# Shaping a minibinder for an Hha/YmoA family protein

The target is a small nucleoid-associated regulatory protein of the Hha/YmoA family, from Enterobacterales.

Target sequence: MAEEKTKIEYVMQLRRCQKRETFDTVVASMKEKLSGAELFKFLSAVDHRMAELATGKYYDKVPKEVWRLVK

Starting binder, 94 residues: MSVEEILRELEREVLELLAEEDEENIFFLRRILRYFIEVIANVLKKEKGSPRIREELERVIDEFLRMVKEYFSEEFLRRLKEVLKRHIEKMLEQ

This is the structural model for those sequences.
Amino acid sequence: MAEEKTKIEYVMQLRRCQKRETFDTVVASMKEKLSGAELFKFLSAVDHRMAELATGKYYDKVPKEVWRLVK
Amino acid sequence: MSVEEILRELEREVLELLAEEDEENIFFLRRILRYFIEVIANVLKKEKGSPRIREELERVIDEFLRMVKEYFSEEFLRRLKEVLKRHIEKMLEQ
């Protein structure tokens, strides 16, 4: 049985990355491991974490206005 | 029509559904749509020939709808789902 995670569980995993290089490495590794709906969920969590990094704040739900700040 | 062309058409139609939405909803949905397109392309590449490819693509659609449901009306979500499913069917016919 494959283990599924929620989007926020992926976000919490990504919050553990202390350096951008580590973050990039984890993202690349997970993109190779995951597929389909689970990959989509993970990529959404990456975007969520990028929003947190852009603003210096943790969010449970990223406010819509923050998305303008994410590249 | 290639898969790439079908994906561009899908994006155009989704953006047309957004014509009367506020700017922040448009920006948010465009970001999620980008990931959706990347994942659909990945499934079509990696799972070519799989008897379960349709089920997997439909699960990606379901996840997309779940992620955006609190920001959009039920009627919008129904239309979005129809657009996504129609284009997926086109891609499976290639």
């Amino acid at each position: 049985m494959a283990e599924e995670k929620t989007k926020i569980e992926y976000v919490m995993q990504l919050r553990r990355c202390q350096k951008r290089e580590t973050f990039d490495t984890v993202v690349a590794s997970m993109k190779e491991k995951l597929s389909g709906a689970e990959l989509f969920k993970f990529l959404s969590a990456v975007d969520h974490r990028m929003a947190e990094l852009a603003t210096g704040k943790y969010y449970d739900k990223v406010p819509k206005e923050v998305w303008r700040l994410v590249k | 029509m290639s898969v790439e062309e079908i994906l561009r058409e899908l994006e155009r139609e989704v953006l047309e559904l957004l014509a009367e939405e506020d700017e922040e909803n448009i920006f948010f949905l465009r970001r999620i749509l980008r990931y959706f397109i990347e994942v659909i392309a990945n499934v079509l590449k990696k799972e070519k020939g799989s008897p379960r490819i349709r089920e997997e693509l439909e699960r990606v659609i379901d996840e997309f709808l779940r992620m955006v449901k609190e920001y959009f009306s039920e009627e919008f979500l129904r239309r979005l789902k129809e657009v996504l499913k129609r284009h997926i069917e086109k891609m499976l016919e290639q």

The site is a largely helical surface where the target's Gly36, Ala37, Leu39, Phe40, Leu43 and Trp67 lie among Asp47 and several lysines. The binder meets it mainly with its second and third helices. All structures and outcomes here are computed, and none has been measured. Each step mutates the parent sequence, meaning the best design so far, and is compared with it.

## 1. E23L + E24W

With E23L + E24W, the design ranks worse. In helix 2, position 23 makes no lasting contact as either residue. Trp24 keeps the glutamate's contacts with target Lys64 and Glu65, adds Arg68 and removes a like-charge pairing with Glu65. These apparent gains leave the decline unexplained, and the parent sequence stays.

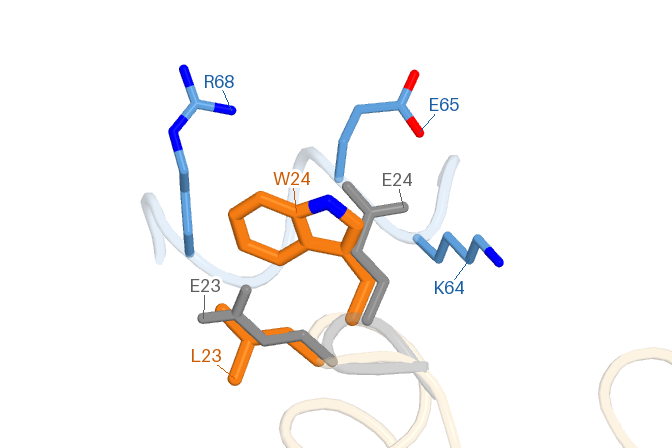
E23L + E24W near target Lys64, Glu65 and Arg68, with old side chains gray, new ones orange and target residues blue. The close-ups each come from a single predicted structure, whose polar contacts are dashed; the text goes by what most predictions agree on, which may be fewer bonds.

## 2. N42I + V60A

The modelled interface deteriorates with N42I + V60A, and both are dropped. Position 42, in helix 2, is marginal before and after. In helix 3, Val60 rests against target Gly36, Ala37 and Phe40, whereas alanine only grazes the last two. The smaller side chain may leave this nonpolar patch underfilled.

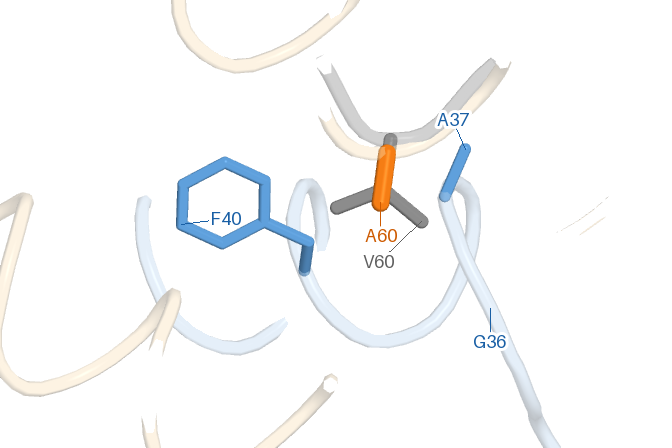
V60A beside target Gly36, Ala37 and Phe40.

## 3. K46L + V60L

K46L + V60L ranks about level with the parent sequence, which is retained. Leu46 gives up the lysine's faint contacts with target Lys31, Glu32 and Leu34. Leu60 still meets target Ala37 and Phe40 but leaves Gly36. Elsewhere, binder Glu38 loses its salt bridge to target Lys31, while binder Glu24 moves off Glu65's like charge and reaches Arg68. Gains and losses may cancel.

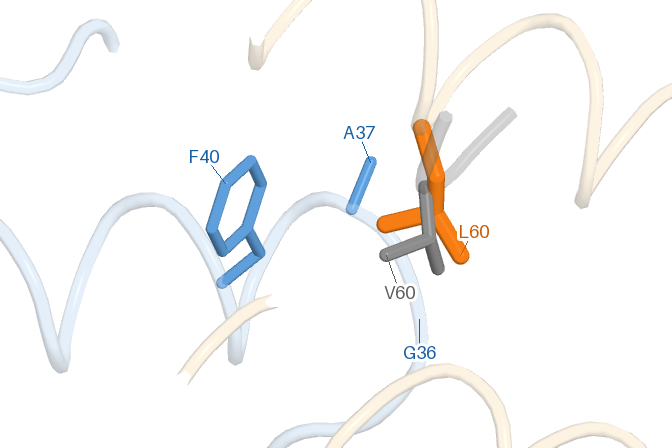
V60L beside target Gly36, Ala37 and Phe40.

## 4. F36H + V60D

The pair F36H + V60D ranks far worse and is discarded. Both original side chains touch target Phe40, but the mutant cannot be placed reliably, so its contacts are unknown. Burying polar groups, especially a charged aspartate, against a nonpolar surface is a plausible cause.

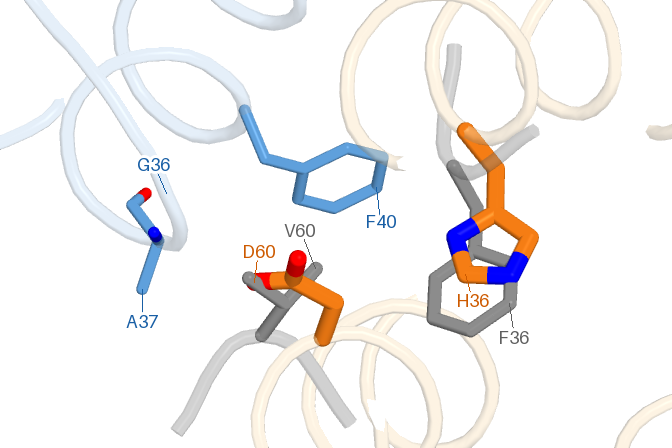
F36H + V60D with target Gly36, Ala37 and Phe40.

## 5. I32A + M67E

With I32A + M67E, the modelled interface improves, and both mutations enter the parent sequence. In helix 3, Met67 lies against target Phe40, Lys41 and Ser44. Glutamate keeps Phe40 and Ser44, leaves Lys41 and forms a salt bridge with Lys7. In helix 2, Ala32 retains only a trace of isoleucine's contact with target Phe40, a contact binder Val60 also loses. The new charge pair may outweigh the thinner packing, though neither mutation is tested alone.

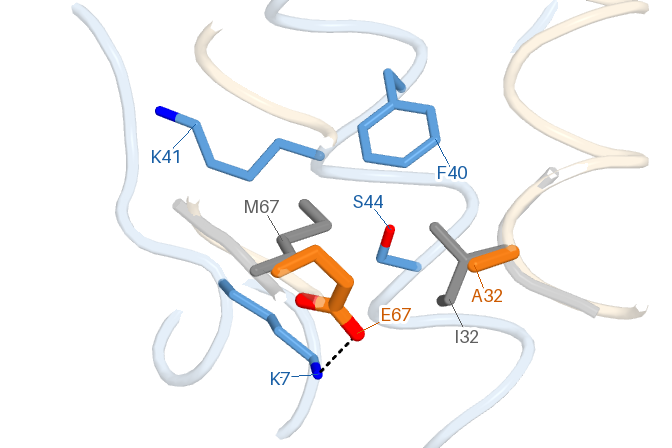
I32A + M67E with target Lys7, Phe40, Lys41 and Ser44.

## 6. V60L + F64L

V60L + F64L ranks worse and is not kept. Leu60 adds target Phe40 to valine's contacts with Gly36 and Ala37, and Leu64 touches Phe40 as the phenylalanine does. Binder Glu63 shifts from target Lys41 to Ala37. Since V60L is tolerated in step 3, suspicion falls on Leu64 or the combination, although the parent sequence has also changed.

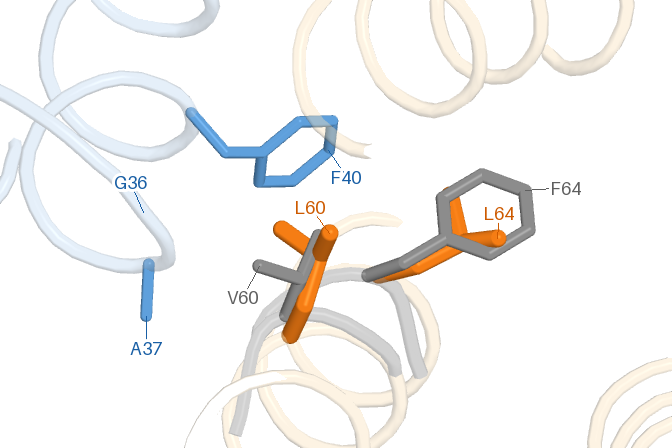
V60L + F64L against target Gly36, Ala37 and Phe40.

## 7. V39L + F64L

The modelled interface deteriorates sharply under V39L + F64L, leaving the parent sequence in place. In helix 2, Val39 fits against target Gly36, Leu39 and Phe40, and leucine loses Gly36. Binder Leu64 still reaches target Phe40, but binder Phe36 no longer does, and the salt bridge from binder Glu38 to target Lys31 disappears. The longer side chain at 39 may disturb a close fit, with F64L possibly contributing.

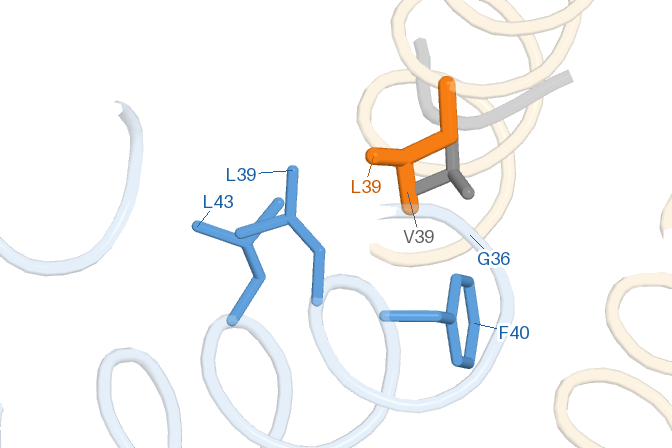
V39L among target Gly36, Leu39, Phe40 and Leu43.

## 8. F28W + E56Q

F28W + E56Q leaves the ranking essentially unchanged and is set aside. Trp28, in helix 2, meets target Trp67 just as phenylalanine does. In helix 3, Glu56 touches target Gly36 and hydrogen-bonds to the Ala37 backbone, while glutamine holds neither contact. That bond seems dispensable here, unless the larger ring compensates.

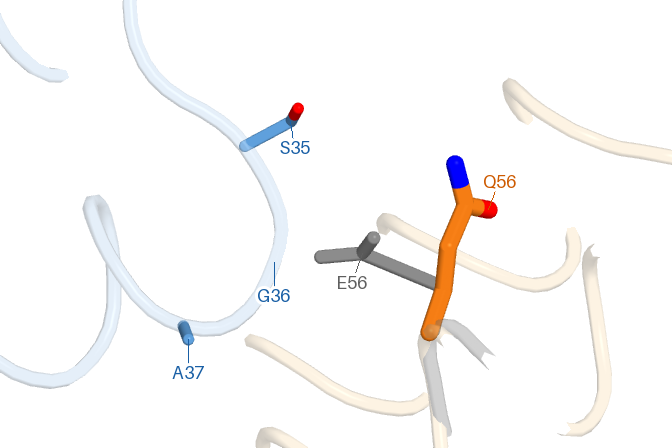
E56Q near target Ser35, Gly36 and Ala37.

## 9. E24Y + F64I

Ranking holds roughly steady with E24Y + F64I, so neither is adopted. Tyr24 keeps the contacts with target Lys64, Glu65 and Arg68 and adds a hydrogen bond to Arg68. Ile64 maintains contact with target Phe40, while binder Phe36 loses it. An extra hydrogen bond at an exposed edge may be worth little, because water competes for it.

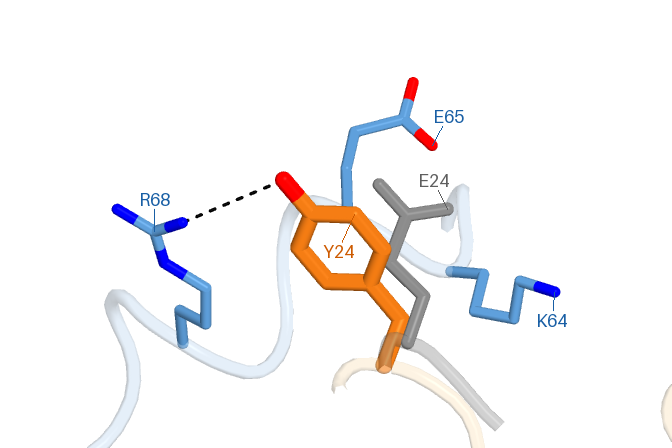
E24Y beside target Lys64, Glu65 and Arg68.

## 10. F27Q + V60Q

F27Q + V60Q ranks much worse and is rejected. In the parent sequence, Phe27 of helix 2 lies against target Trp67 and Arg68, and Val60 against target Gly36 and Ala37. The mutant has no dependable binding geometry. As in step 4, two nonpolar contact residues turn polar together, so the damage cannot be assigned to either one.

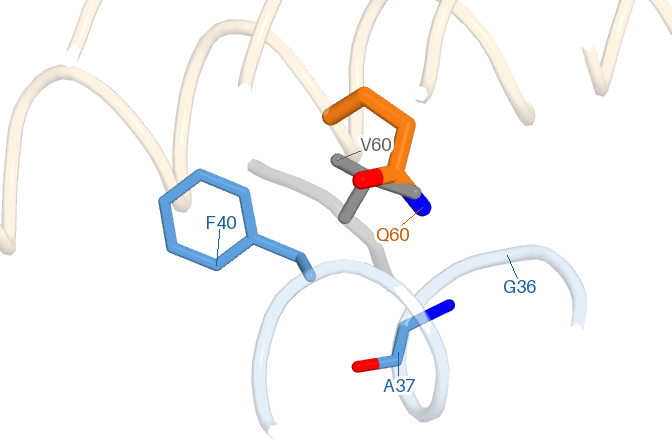
V60Q with target Gly36, Ala37 and Phe40.

## 11. N25K + F36P + F64W + E70L

Combining N25K + F36P + F64W + E70L makes the modelled interface deteriorate greatly, and none is kept. Position 25 still only brushes target Lys64, and positions 36 and 64 still touch target Phe40. Leu70, in helix 3, trades a salt bridge with target Lys61 for a hydrogen bond through its own backbone. The lost charge pair, a proline straining helix 2 and crowding by tryptophan are all possible causes.

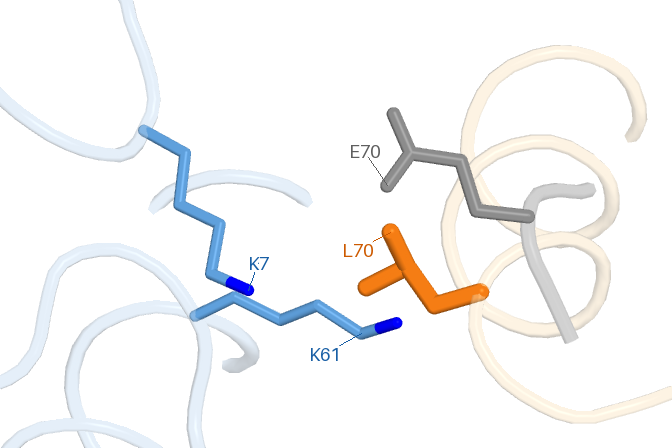
E70L near target Lys7 and Lys61.

## 12. F28L + V60M

The design carrying F28L + V60M ranks worse and goes no further. Leu28 still meets target Trp67, and Met60 still meets target Gly36 and Ala37. However, binder Glu67 loses its packing against target Lys7 and Phe40, suggesting that the altered side chains shift how helix 3 sits.

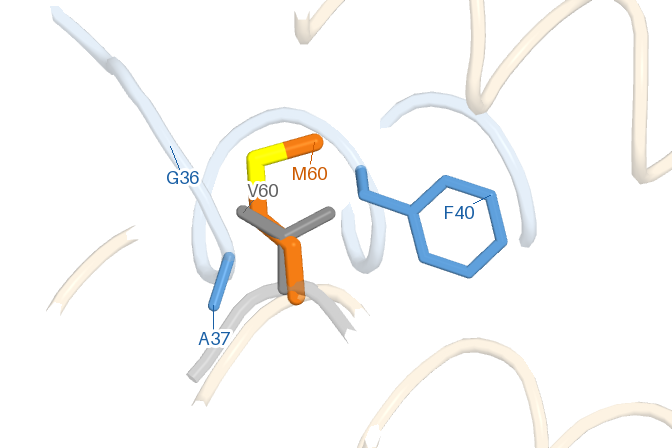
V60M beside target Gly36, Ala37 and Phe40.

## 13. F28H + Y35H

F28H + Y35H ranks better and becomes the parent sequence. Both histidines, in helix 2, preserve their predecessors' contacts: His28 with target Trp67, and His35 with target Phe40, Leu43 and Asp47, including the hydrogen bond to Asp47. Binder Phe36 loses touch with target Phe40. Compact polar rings may suit this mixed surface, but the contacts alone do not explain the gain.

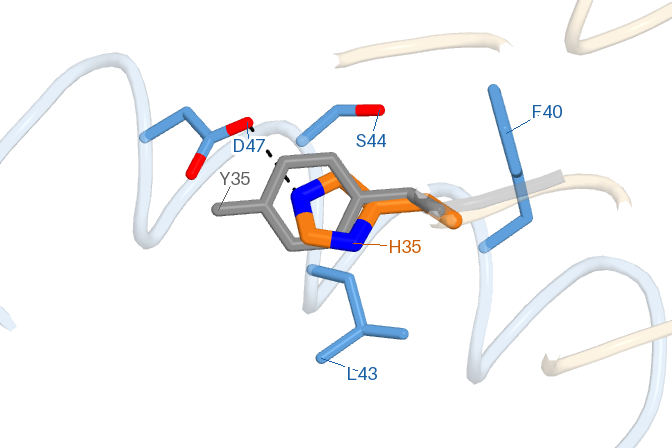
Y35H among target Phe40, Leu43, Ser44 and Asp47.

## 14. F27Y + N42K + K46R + F64M

The modelled interface improves with F27Y + N42K + K46R + F64M, and all four are carried forward. Where Asn42 only skims the target, lysine touches Ser35 and hydrogen-bonds to the backbone of Lys31, Glu32 and Leu34. Its ammonium group is well suited to the free carbonyls where a helix ends.

Tyr27 keeps target Trp67 and exchanges Arg68 for a hydrogen bond to the Val70 backbone. Arg46 remains marginal near target Glu32. Met64 keeps contact with target Phe40, and binder Val60 regains it. The new backbone bonds are an attractive explanation, though no mutation is isolated.

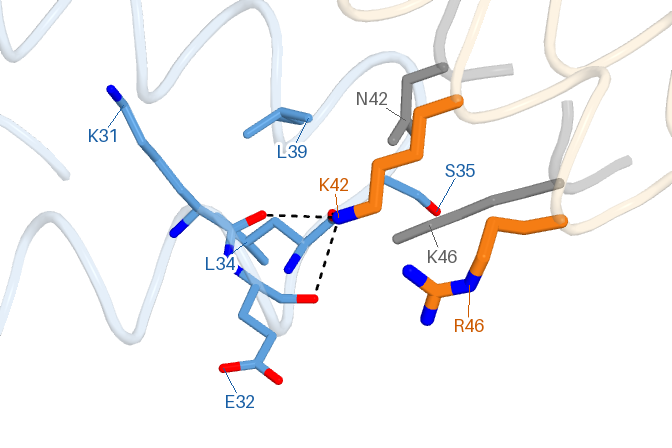
N42K + K46R near target Lys31, Glu32, Leu34, Ser35 and Leu39.

## 15. E56D + R59K + E63Q + E67W

E56D + R59K + E63Q + E67W, all in helix 3, ranks worse and is abandoned. The shorter Asp56 loses target Gly36 and the backbone bond to Ala37, while position 59 stays peripheral. Gln63 adds target Ala37 to Phe40 and Lys41. The binder's new Trp67 spreads across target Lys7, Phe40, Ser44 and Trp67 but cannot form the salt bridge to Lys7. Binder Tyr27 also loses its backbone bond. Removing two negative charges beside target lysines may cost more than the added packing returns.

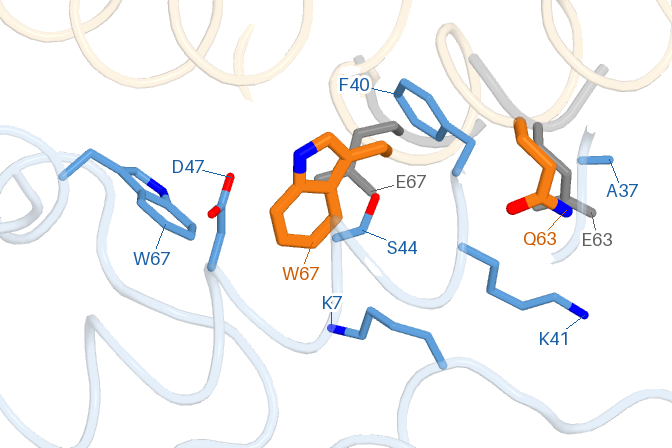
E63Q + E67W with target Lys7, Ala37, Phe40, Lys41, Ser44, Asp47 and Trp67.

## 16. V43L + K48A

V43L + K48A makes no appreciable difference to the ranking, and the parent sequence stands. In helix 2, Leu43 firms up valine's slight contact with target Gly36, but binder Lys42 stops resting against target Ser35, perhaps an even exchange. Loop position 48 has no stable target contact either way.

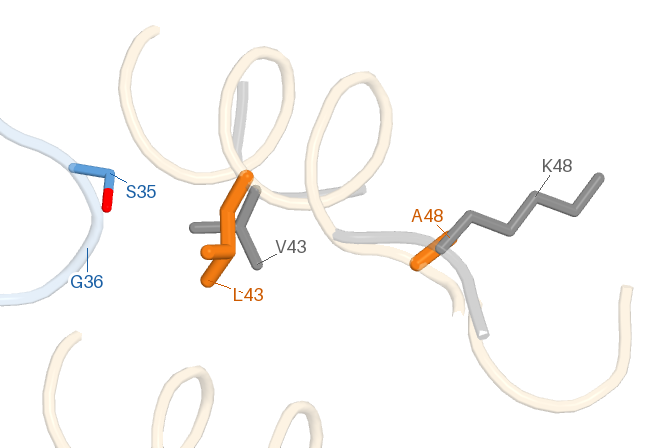
V43L + K48A with target Ser35 and Gly36.

## 17. D22E + V43L

With D22E + V43L, the design ranks about the same and is not adopted. Loop position 22 does not engage the target as either acid. Leu43 again reaches target Gly36 while binder Lys42 loses its packing with target Ser35. Binder Arg46 gains a hydrogen bond to the backbone of target Glu32, without evident benefit.

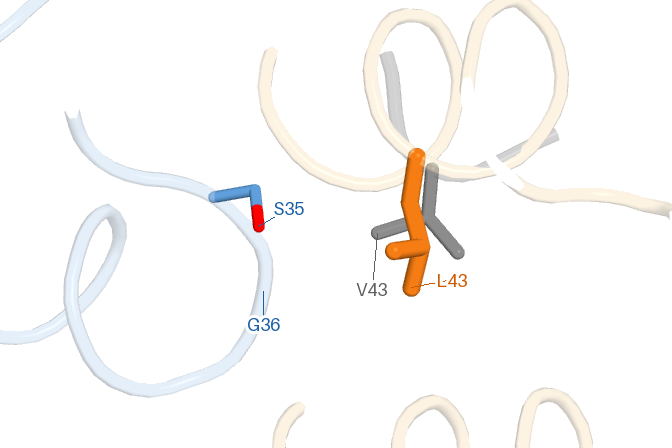
V43L beside target Ser35 and Gly36.

## What the target wants from a binder

The best design comes from step 14 and carries F27Y + F28H + I32A + Y35H + N42K + K46R + F64M + M67E. It ranks far better than the start, and its interface is predicted with confidence.

Final sequence: MSVEEILRELEREVLELLAEEDEENIYHLRRALRHFIEVIAKVLKREKGSPRIREELERVIDEMLREVKEYFSEEFLRRLKEVLKRHIEKMLEQ

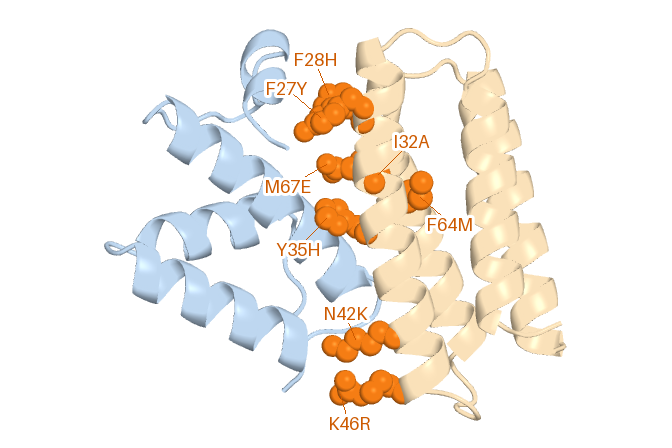
The final complex, with the target pale blue, the binder pale orange and side chains that differ from the start as orange spheres.

The predictions favor a closely fitted nonpolar center over target Gly36 and Phe40, with binder valines at 39 and 60 and methionine at 64. Rings suit binder positions 27 and 28 against target Trp67, and histidine at 35 joins Arg31 in engaging target Asp47.

Around this center, they favor well-placed polar groups: binder Lys42 and Tyr27 bonding to the target's backbone, and glutamates at 67 and 70 pairing with target Lys7 and Lys61. Because mutations come in groups, each preference remains an inference.

The modelled results argue against polar residues at binder position 60, leucine at 39 or 64, proline within helix 2 and loss of the salt-bridging glutamates. Extra bulk at 24 or 43 adds contacts without a predicted gain.